# Tuning an antibody Fv against a Campylobacterales hydrogenase

The target is a hydrogenase from Campylobacterales, possibly just one domain of it. Its site is mostly helical, with hydrophobic side chains beside positively charged ones.

Target: MSEDIKVLEAKVANLLQFFAKDDYSKNKVAPHIAKVSLEMNHLYQDLGFKSRVEMGKYMSEHFPKLSRMKPKETLWKKYLYDLILETAPACAECRDQDTCFACRV

Starting Fv: VH: QVQLVQSGAEVKKPGSSVKVSCKASGGSFSFLSSILSWVRQAPGQGLEWMGGIIPRFGATNYAQKFQGRVTITADESTSTAYMELSSLRSEDTAVYYCARETMRGYLDVWGQGTTVTVSS VL: DIQMTQSPSSVSTSVGDRVTITCRASQDIKKYLAWYQQKPGKAPKLLIYDADNLESGVPSRFSGSGSGTDFTLTISTLQPEDFATYYCQQYYSYPYTFGGGTKVDIK

Predicted complex (target, then binder):
Amino acid sequence: MSEDIKVLEAKVANLLQFFAKDDYSKNKVAPHIAKVSLEMNHLYQDLGFKSRVEMGKYMSEHFPKLSRMKPKETLWKKYLYDLILETAPACAECRDQDTCFACRV
Amino acid sequence: QVQLVQSGAEVKKPGSSVKVSCKASGGSFSFLSSILSWVRQAPGQGLEWMGGIIPRFGATNYAQKFQGRVTITADESTSTAYMELSSLRSEDTAVYYCARETMRGYLDVWGQGTTVTVSS
Amino acid sequence: DIQMTQSPSSVSTSVGDRVTITCRASQDIKKYLAWYQQKPGKAPKLLIYDADNLESGVPSRFSGSGSGTDFTLTISTLQPEDFATYYCQQYYSYPYTFGGGTKVDIK
């Protein structure tokens, strides 16, 4: 795993842990989402959810304030990486992050 | 006791910018564990939320009304947040407050306010 | 955005009176509502959070109630130091929004 990937994973984990509702969310859920967020598909798919709505409920359960902060139209992986001021690996080679499909997932 | 101390009053001309500081101090307060909001109040008017920052991540949220004119920043080394409002107009004359936002979202500690007067 | 409609905009009243202030949200905000007190020239002060929880150090004559869209702040026996303007605030979603305020004045 490259140093850059380790840094991204740690930043996403730290963000989620800051907003974790309880110790389970902090120590189990947050690290797992951070690791999966490095993968190339839609975050809800890579986490094994059937829909974005199902993932949204899960995020609200474990990170309620973070969920209330998220703009309705913004997708979760983009939102997490925007908050840590980074670009997701799936989006890393896009020339125009606003139009690149990989940056919108 | 946790305190938020803001910079002093400002008189500005239309078209200029203002930068208000908010220094956190006291007690066991952790600046990096905080969320800070900015709220303004025009003379004789109500309260208006402008935006906020999570200093640990530098992440910001702005009310749409102020998007493009407001910039909120934080300096960990001085435990100070800043709000800069650009392209000032007379309608921007107000008292500007910083406040600590809890994880639930309510504002439990308030700065004393900074009066900004925009006049030609 | 969630609009907060606060009423009345002002009330003239006497020490010892019971004061009731209402706040209505344009959509369900559950219990994500706070009440603030503001005196002239001063910053707002948190009174009540999560609709009905009294902040530490706030006198028990203040109480809050409601959930969903309709909320009430009650001052059971008004004291001289309670003449102020009162604001509700929703924190269910960004942008956070405030009611227009209720000024409680001496009759």

Every structure and binding effect here is predicted, and none is measured. Numbering is sequential along each chain.

Initially, heavy Ile35, Ile54, Arg56, Phe57 and Met103 gather around target Phe18. Target Lys65 forms a salt bridge with heavy Glu101 and a hydrogen bond with light Tyr96, while both chains hydrogen-bond to target Arg68. Each trial modifies the best design so far, called the reference.

## Trial 1: heavy p.Ser33Gln + heavy p.Ile35Val + light p.Tyr94Gly

Heavy Ser33 grazes target Phe18, heavy Ile35 rests against Phe18 and Lys65, and light Tyr94 covers target Met69. In this variant, the predicted interaction weakens. No reliable pose emerges, but trimming two packing residues may be the cost.

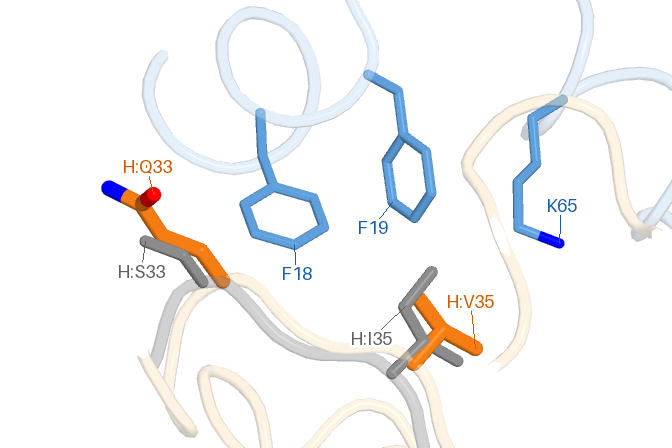
Heavy p.Ile35Val + p.Ser33Gln near target Phe18, Phe19 and Lys65, with old side chains gray, new ones orange and target residues blue. Each close-up shows one of several predicted models, with close polar atoms joined by dashes; only those that persist from model to model count as bonds in the text.

## Trial 2: heavy p.Ser33Ile + heavy p.Gly105Asp

Heavy Ser33 brushes target Phe18, and heavy Gly105 skims target Lys65 and Arg68. With both replaced, binding is expected to weaken. Aspartate near two cations sounds attractive, but the pose is too uncertain to explain the result.

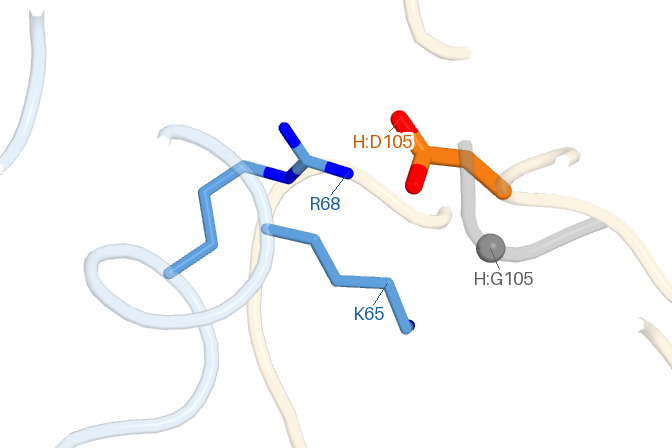
Heavy p.Gly105Asp, overlaid on the earlier pose, with target Lys65 and Arg68.

## Trial 3: heavy p.Leu32Thr + heavy p.Phe57His + heavy p.Gly105Trp

Heavy Phe57 lies against target Asn14, Leu15 and Phe18. Heavy Leu32 just reaches Phe18, as heavy Gly105 does Lys65 and Arg68. This binder is predicted to underperform the reference. Its placement is unresolved, though polar histidine may suit the hydrophobic patch poorly.

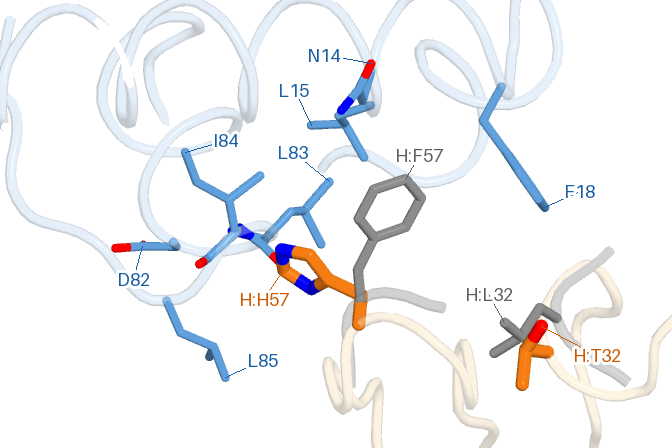
Heavy p.Phe57His + p.Leu32Thr, overlaid on the earlier pose, with target Asn14, Leu15 and Phe18.

## Trial 4: heavy p.Ser33Asp + heavy p.Arg104Ser

Heavy Ser33 grazes target Phe18, and heavy Arg104 makes a backbone hydrogen bond to target Arg68. Modelling places the pair above the reference, so both carry forward.

Both contacts survive, as a backbone bond needs no arginine side chain. Reduced repulsion from the cationic site may explain the gain, but neither change is isolated.

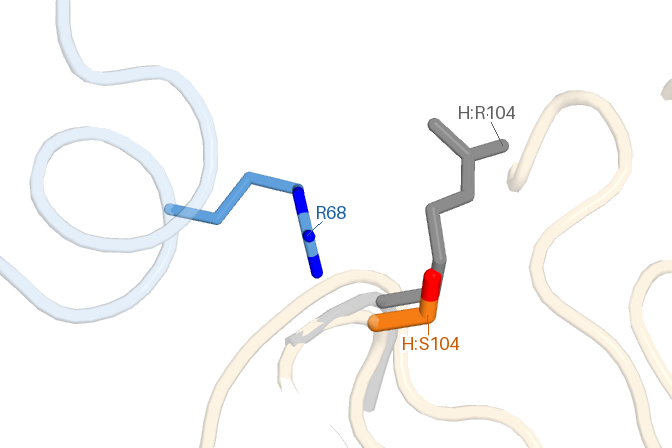
Heavy p.Arg104Ser with target Arg68.

## Trial 5: heavy p.Phe57Tyr + heavy p.Gly105Asp + light p.Ser93His

Heavy Phe57 covers target Asn14, Leu15 and Phe18, while heavy Gly105 and light Ser93 brush target Lys65 and Arg68, respectively. Against the reference, the computed result is far worse, with no dependable pose. Heavy Asp105 again accompanies a loss, though the tyrosine hydroxyl could also be responsible.

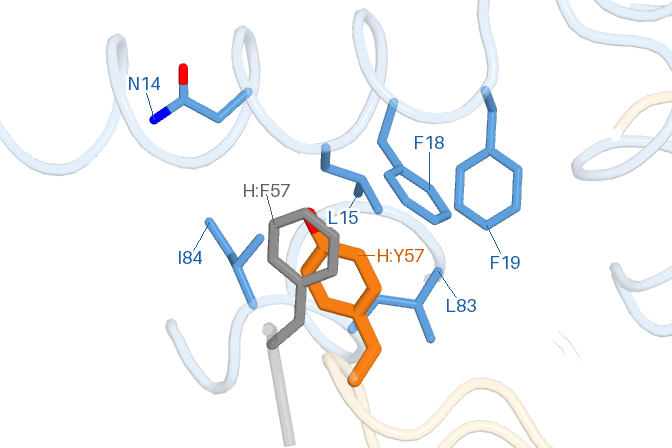
Heavy p.Phe57Tyr with target Asn14, Leu15 and Phe18.

## Trial 6: heavy p.Thr102Glu + light p.Tyr94Val

Heavy Thr102 skims target Lys65, and light Tyr94 leans on target Met69. The modelled interaction weakens in this variant. The glutamate finds no stable partner and the valine only grazes target Arg68 and Met69, suggesting uncompensated loss of packing.

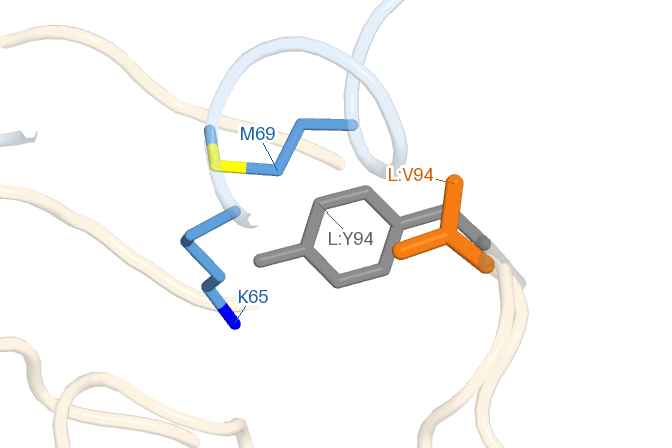
Light p.Tyr94Val with target Lys65 and Met69.

## Trial 7: heavy p.Phe57Trp + heavy p.Met103Phe

Heavy Phe57 meets target Asn14, Leu15 and Phe18, while heavy Met103 nestles against target Phe18, Phe19 and Lys65. When both are enlarged, predicted binding falls sharply. No convincing pose appears, perhaps because the bulkier rings crowd Phe18.

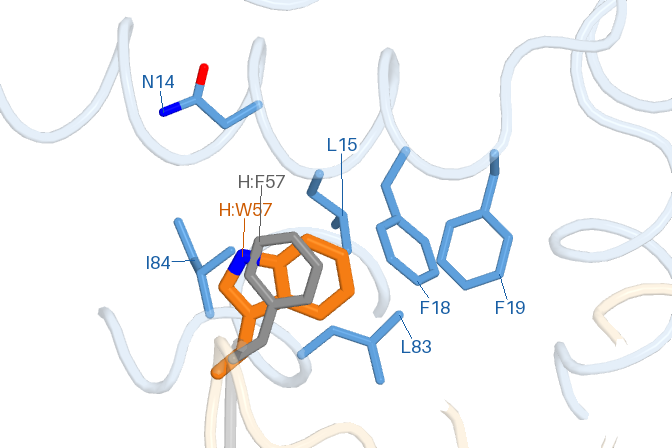
Heavy p.Phe57Trp, overlaid on the earlier pose, with target Leu15, Phe18 and Phe19.

## Trial 8: heavy p.Asp33Asn + heavy p.Ser34Thr + heavy p.Ile54Val

Heavy Asp33 and Ser34 brush target Phe18, and heavy Ile54 presses against target Phe18 and Phe19. This binder underperforms the reference in prediction.

Valine keeps both partners and adds target Met69, asparagine stays peripheral, and threonine disengages. Despite gains elsewhere, packing on target Asn14, Arg68 and Leu83 is reduced. That rearrangement or the lost negative charge may be responsible.

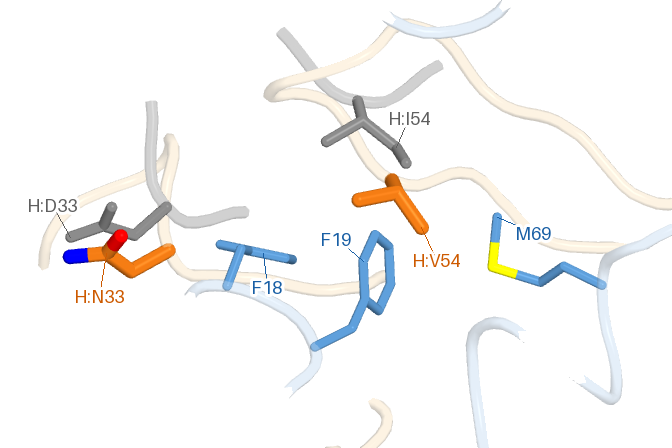
Heavy p.Ile54Val + p.Asp33Asn with target Phe18, Phe19 and Met69.

## Trial 9: heavy p.Asp33Ser + heavy p.Ser104Pro + light p.Tyr91Phe

Heavy Asp33 skims target Phe18, while heavy Ser104 and light Tyr91 make backbone hydrogen bonds to target Arg68. Computation puts this variant far below the reference. The pose is uncertain, but proline could distort the loop holding Arg68.

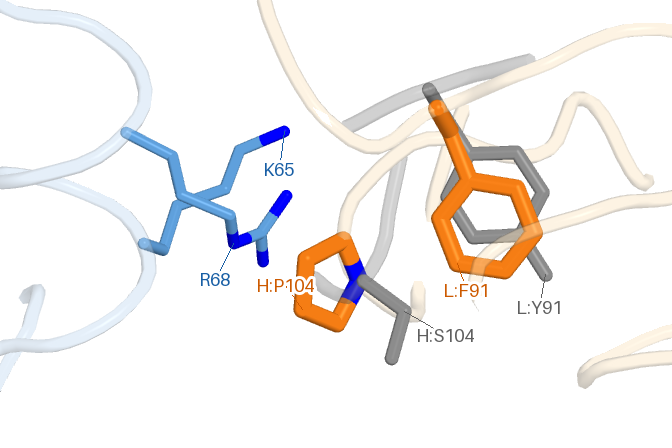
Heavy p.Ser104Pro + light p.Tyr91Phe, overlaid on the earlier pose, with target Lys65 and Arg68.

## Trial 10: light p.Tyr32Gly + light p.Tyr92Asp

Light Tyr32 lies against target Arg68, which light Tyr92 only grazes. The prediction comes out worse than the reference. Glycine loses contact, aspartate forms no salt bridge, and heavy-chain packing shifts. Arg68 may prefer an aromatic face to a loosely placed charge.

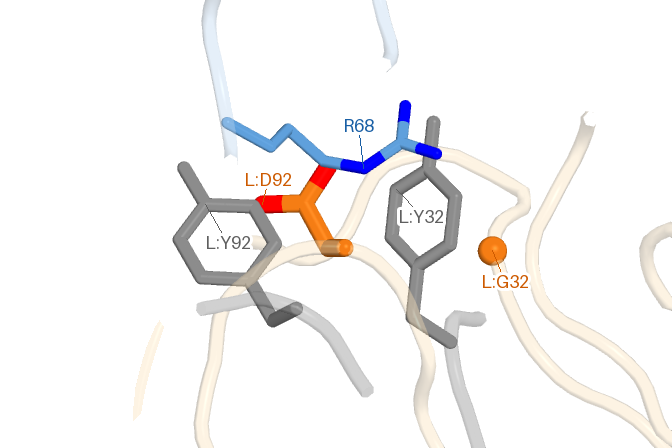
Light p.Tyr32Gly + p.Tyr92Asp with target Arg68.

## Trial 11: light p.Lys30Asp + light p.Tyr94Pro

Light Lys30 has no lasting target contact, and light Tyr94 rests on target Met69. Here the predicted interaction strengthens, and both changes are kept.

Proline retains the Met69 packing and aspartate stays out of contact, while light Tyr96 loses its hydrogen bond to target Lys65. Contacts alone do not explain the gain, which may reflect a stiffer loop or longer-range charge attraction.

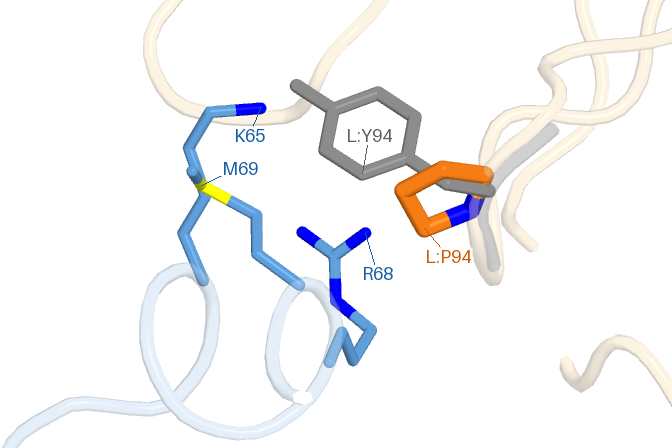
Light p.Tyr94Pro with target Lys65, Arg68 and Met69.

## Trial 12: heavy p.Met103Trp + light p.Tyr32Asp

Heavy Met103 contacts target Phe18, Phe19 and Lys65, and light Tyr32 flanks target Arg68. With these changes, binding is expected to weaken greatly. Without a trustworthy pose, crowding by tryptophan and loss of the tyrosine ring both remain plausible causes.

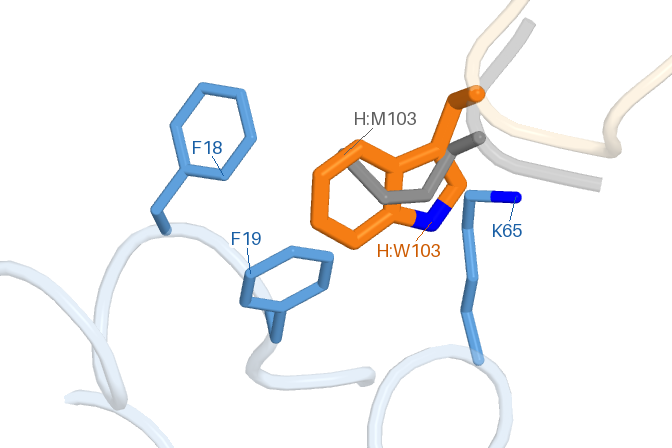
Heavy p.Met103Trp with target Phe18, Phe19 and Lys65.

## Trial 13: heavy p.Asp33Glu + heavy p.Ile54Pro + light p.Tyr92Phe

Heavy Asp33 grazes target Phe18, and heavy Ile54 covers target Phe18 and Phe19. Light Tyr92 now holds target Arg68 through packing and a backbone hydrogen bond. This binder is predicted to trail the reference. Glutamate and phenylalanine preserve their contacts, but proline loses Phe19, making it the likeliest cause.

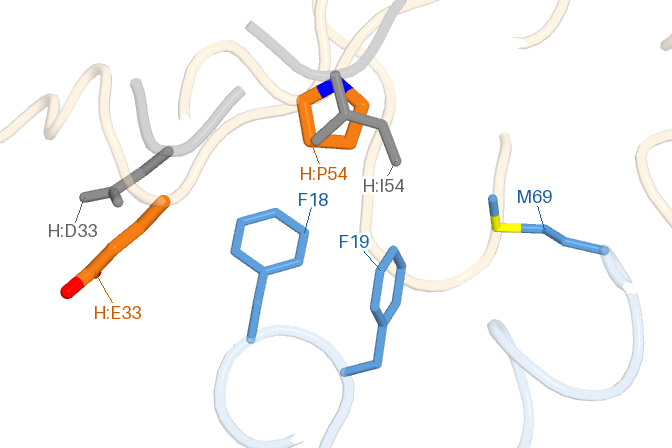
Heavy p.Ile54Pro + p.Asp33Glu with target Phe18, Phe19 and Met69.

## Trial 14: heavy p.Ala59Gly + heavy p.Thr102Gln + light p.Ser93Thr

Heavy Ala59 sits against target Leu83, while heavy Thr102 and light Ser93 skim target Lys65 and Arg68, respectively. Modelling ranks the variant above the reference, and all three changes stay.

Heavy Gly59 forms a backbone-to-backbone hydrogen bond with Leu83, and heavy Phe57 gains target Ile84. The other two changes remain peripheral. Removing a methyl group may let the loop settle closer, although glycine is not tested alone.

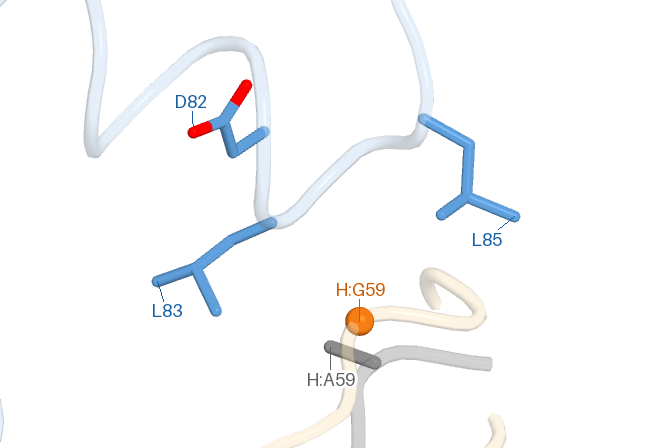
Heavy p.Ala59Gly with target Asp82, Leu83 and Leu85.

## Trial 15: heavy p.Phe57Met + heavy p.Gly58Ser

Heavy Phe57 spans target Asn14, Leu15, Phe18 and Ile84, and heavy Gly58 brushes target Leu83 and Leu85. The computed outcome is much worse than the reference. Serine stays marginal, methionine keeps only Leu15, and heavy Ile35 loses target Phe19. A flexible chain apparently cannot replace the broad ring.

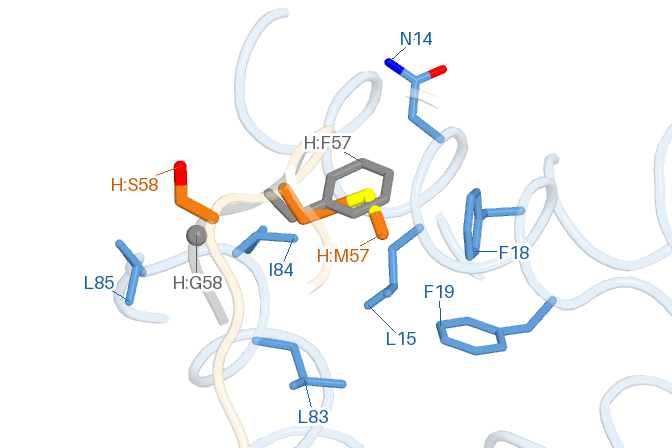
Heavy p.Phe57Met + p.Gly58Ser with target Asn14, Leu15, Phe18 and Ile84.

## Trial 16: heavy p.Leu32Glu + heavy p.Ile35Ser

Heavy Leu32 grazes target Phe18, and heavy Ile35 abuts target Phe18 and Phe19. In this variant, the modelled interaction weakens. Glutamate remains peripheral, serine disengages, and heavy Met103 trades packing on target Lys65 for a backbone hydrogen bond. Lost hydrophobic cover probably matters most.

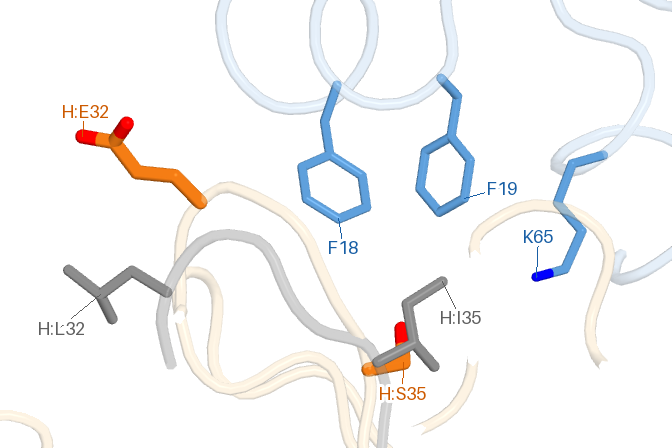
Heavy p.Ile35Ser + p.Leu32Glu with target Phe18, Phe19 and Lys65.

## Trial 17: heavy p.Gly58Tyr + heavy p.Gly59Asp + heavy p.Thr60Leu

Heavy Gly59 bonds to the backbone of target Leu83. Heavy Gly58 and Thr60 brush that residue, and Gly58 also skims target Leu85. With all three replaced, predicted binding drops steeply.

The hydrogen bond disappears, tyrosine and leucine make only glancing contact, and heavy Ile35 and Phe57 lose target Phe19 and Ile84, respectively. The added bulk probably pushes the loop away.

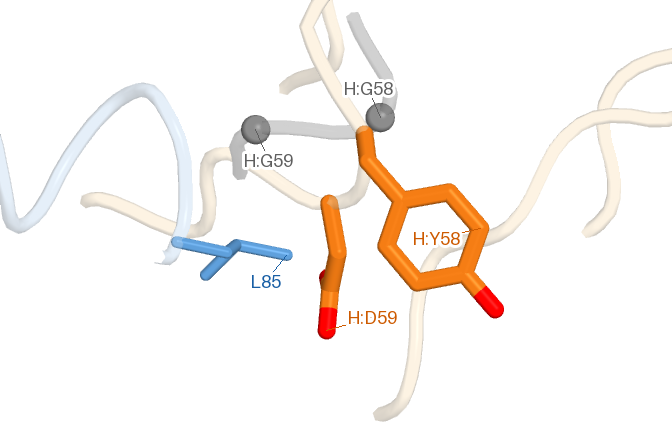
Heavy p.Gly59Asp + p.Gly58Tyr with target Leu85, the old binder overlaid on the new pose.

## Trial 18: heavy p.Gly59Phe + heavy p.Gly105Pro

Heavy Gly59 hydrogen-bonds to target Leu83, and heavy Gly105 just reaches target Lys65. This binder is predicted to fall far short of the reference. No pose is reliable, but either position may need glycine's small size or flexibility.

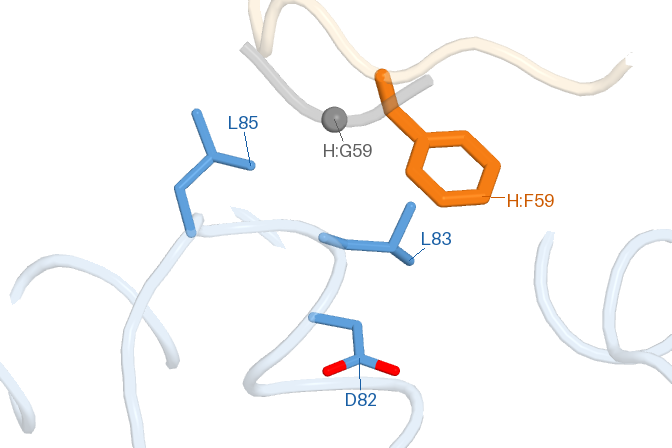
Heavy p.Gly59Phe with target Asp82, Leu83 and Leu85.

## The final design and what the target wants

The best design comes from trial 14 and is predicted to bind far better than the start. It carries heavy p.Ser33Asp + p.Ala59Gly + p.Thr102Gln + p.Arg104Ser and light p.Lys30Asp + p.Ser93Thr + p.Tyr94Pro.

Final Fv: VH: QVQLVQSGAEVKKPGSSVKVSCKASGGSFSFLDSILSWVRQAPGQGLEWMGGIIPRFGGTNYAQKFQGRVTITADESTSTAYMELSSLRSEDTAVYYCAREQMSGYLDVWGQGTTVTVSS VL: DIQMTQSPSSVSTSVGDRVTITCRASQDIDKYLAWYQQKPGKAPKLLIYDADNLESGVPSRFSGSGSGTDFTLTISTLQPEDFATYYCQQYYTPPYTFGGGTKVDIK

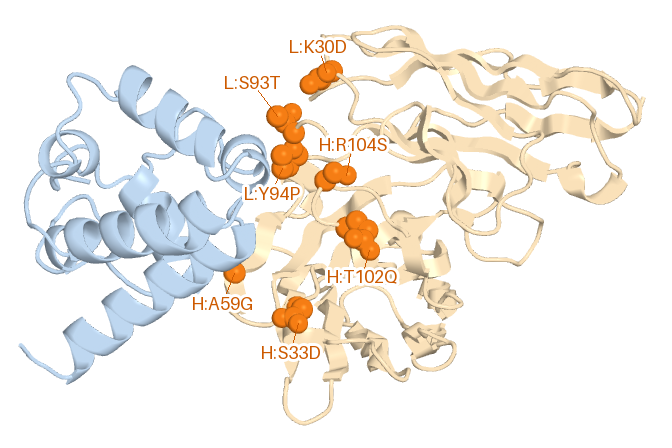
The final complex, with the target pale blue, the binder pale orange and side chains that differ from the start as orange spheres.

The predictions favor fitted hydrophobic cover over target Phe18 and Phe19 from heavy Ile35, Ile54 and Met103, with heavy Phe57 bridging target Leu15, Phe18 and Ile84. They favor glycine at heavy 59 against the target Leu83 backbone, and a residue that packs on target Met69, such as proline, at light 94.

On the charged side, the favored design pairs heavy Glu101 with target Lys65. It surrounds target Arg68 with the rings of light Tyr32 and Tyr92, plus backbone hydrogen bonds from heavy Ser104 and light Tyr91 and Tyr92. Less positive charge on the binder appears helpful, but adding acids beside these cations is no dependable shortcut.

Because changes always come in groups, individual preferences remain inferences. The predictions argue against replacing heavy Phe57, enlarging heavy Gly59, Met103 or Gly105, shrinking heavy Ile35 or Ile54, and removing the ring of light Tyr32.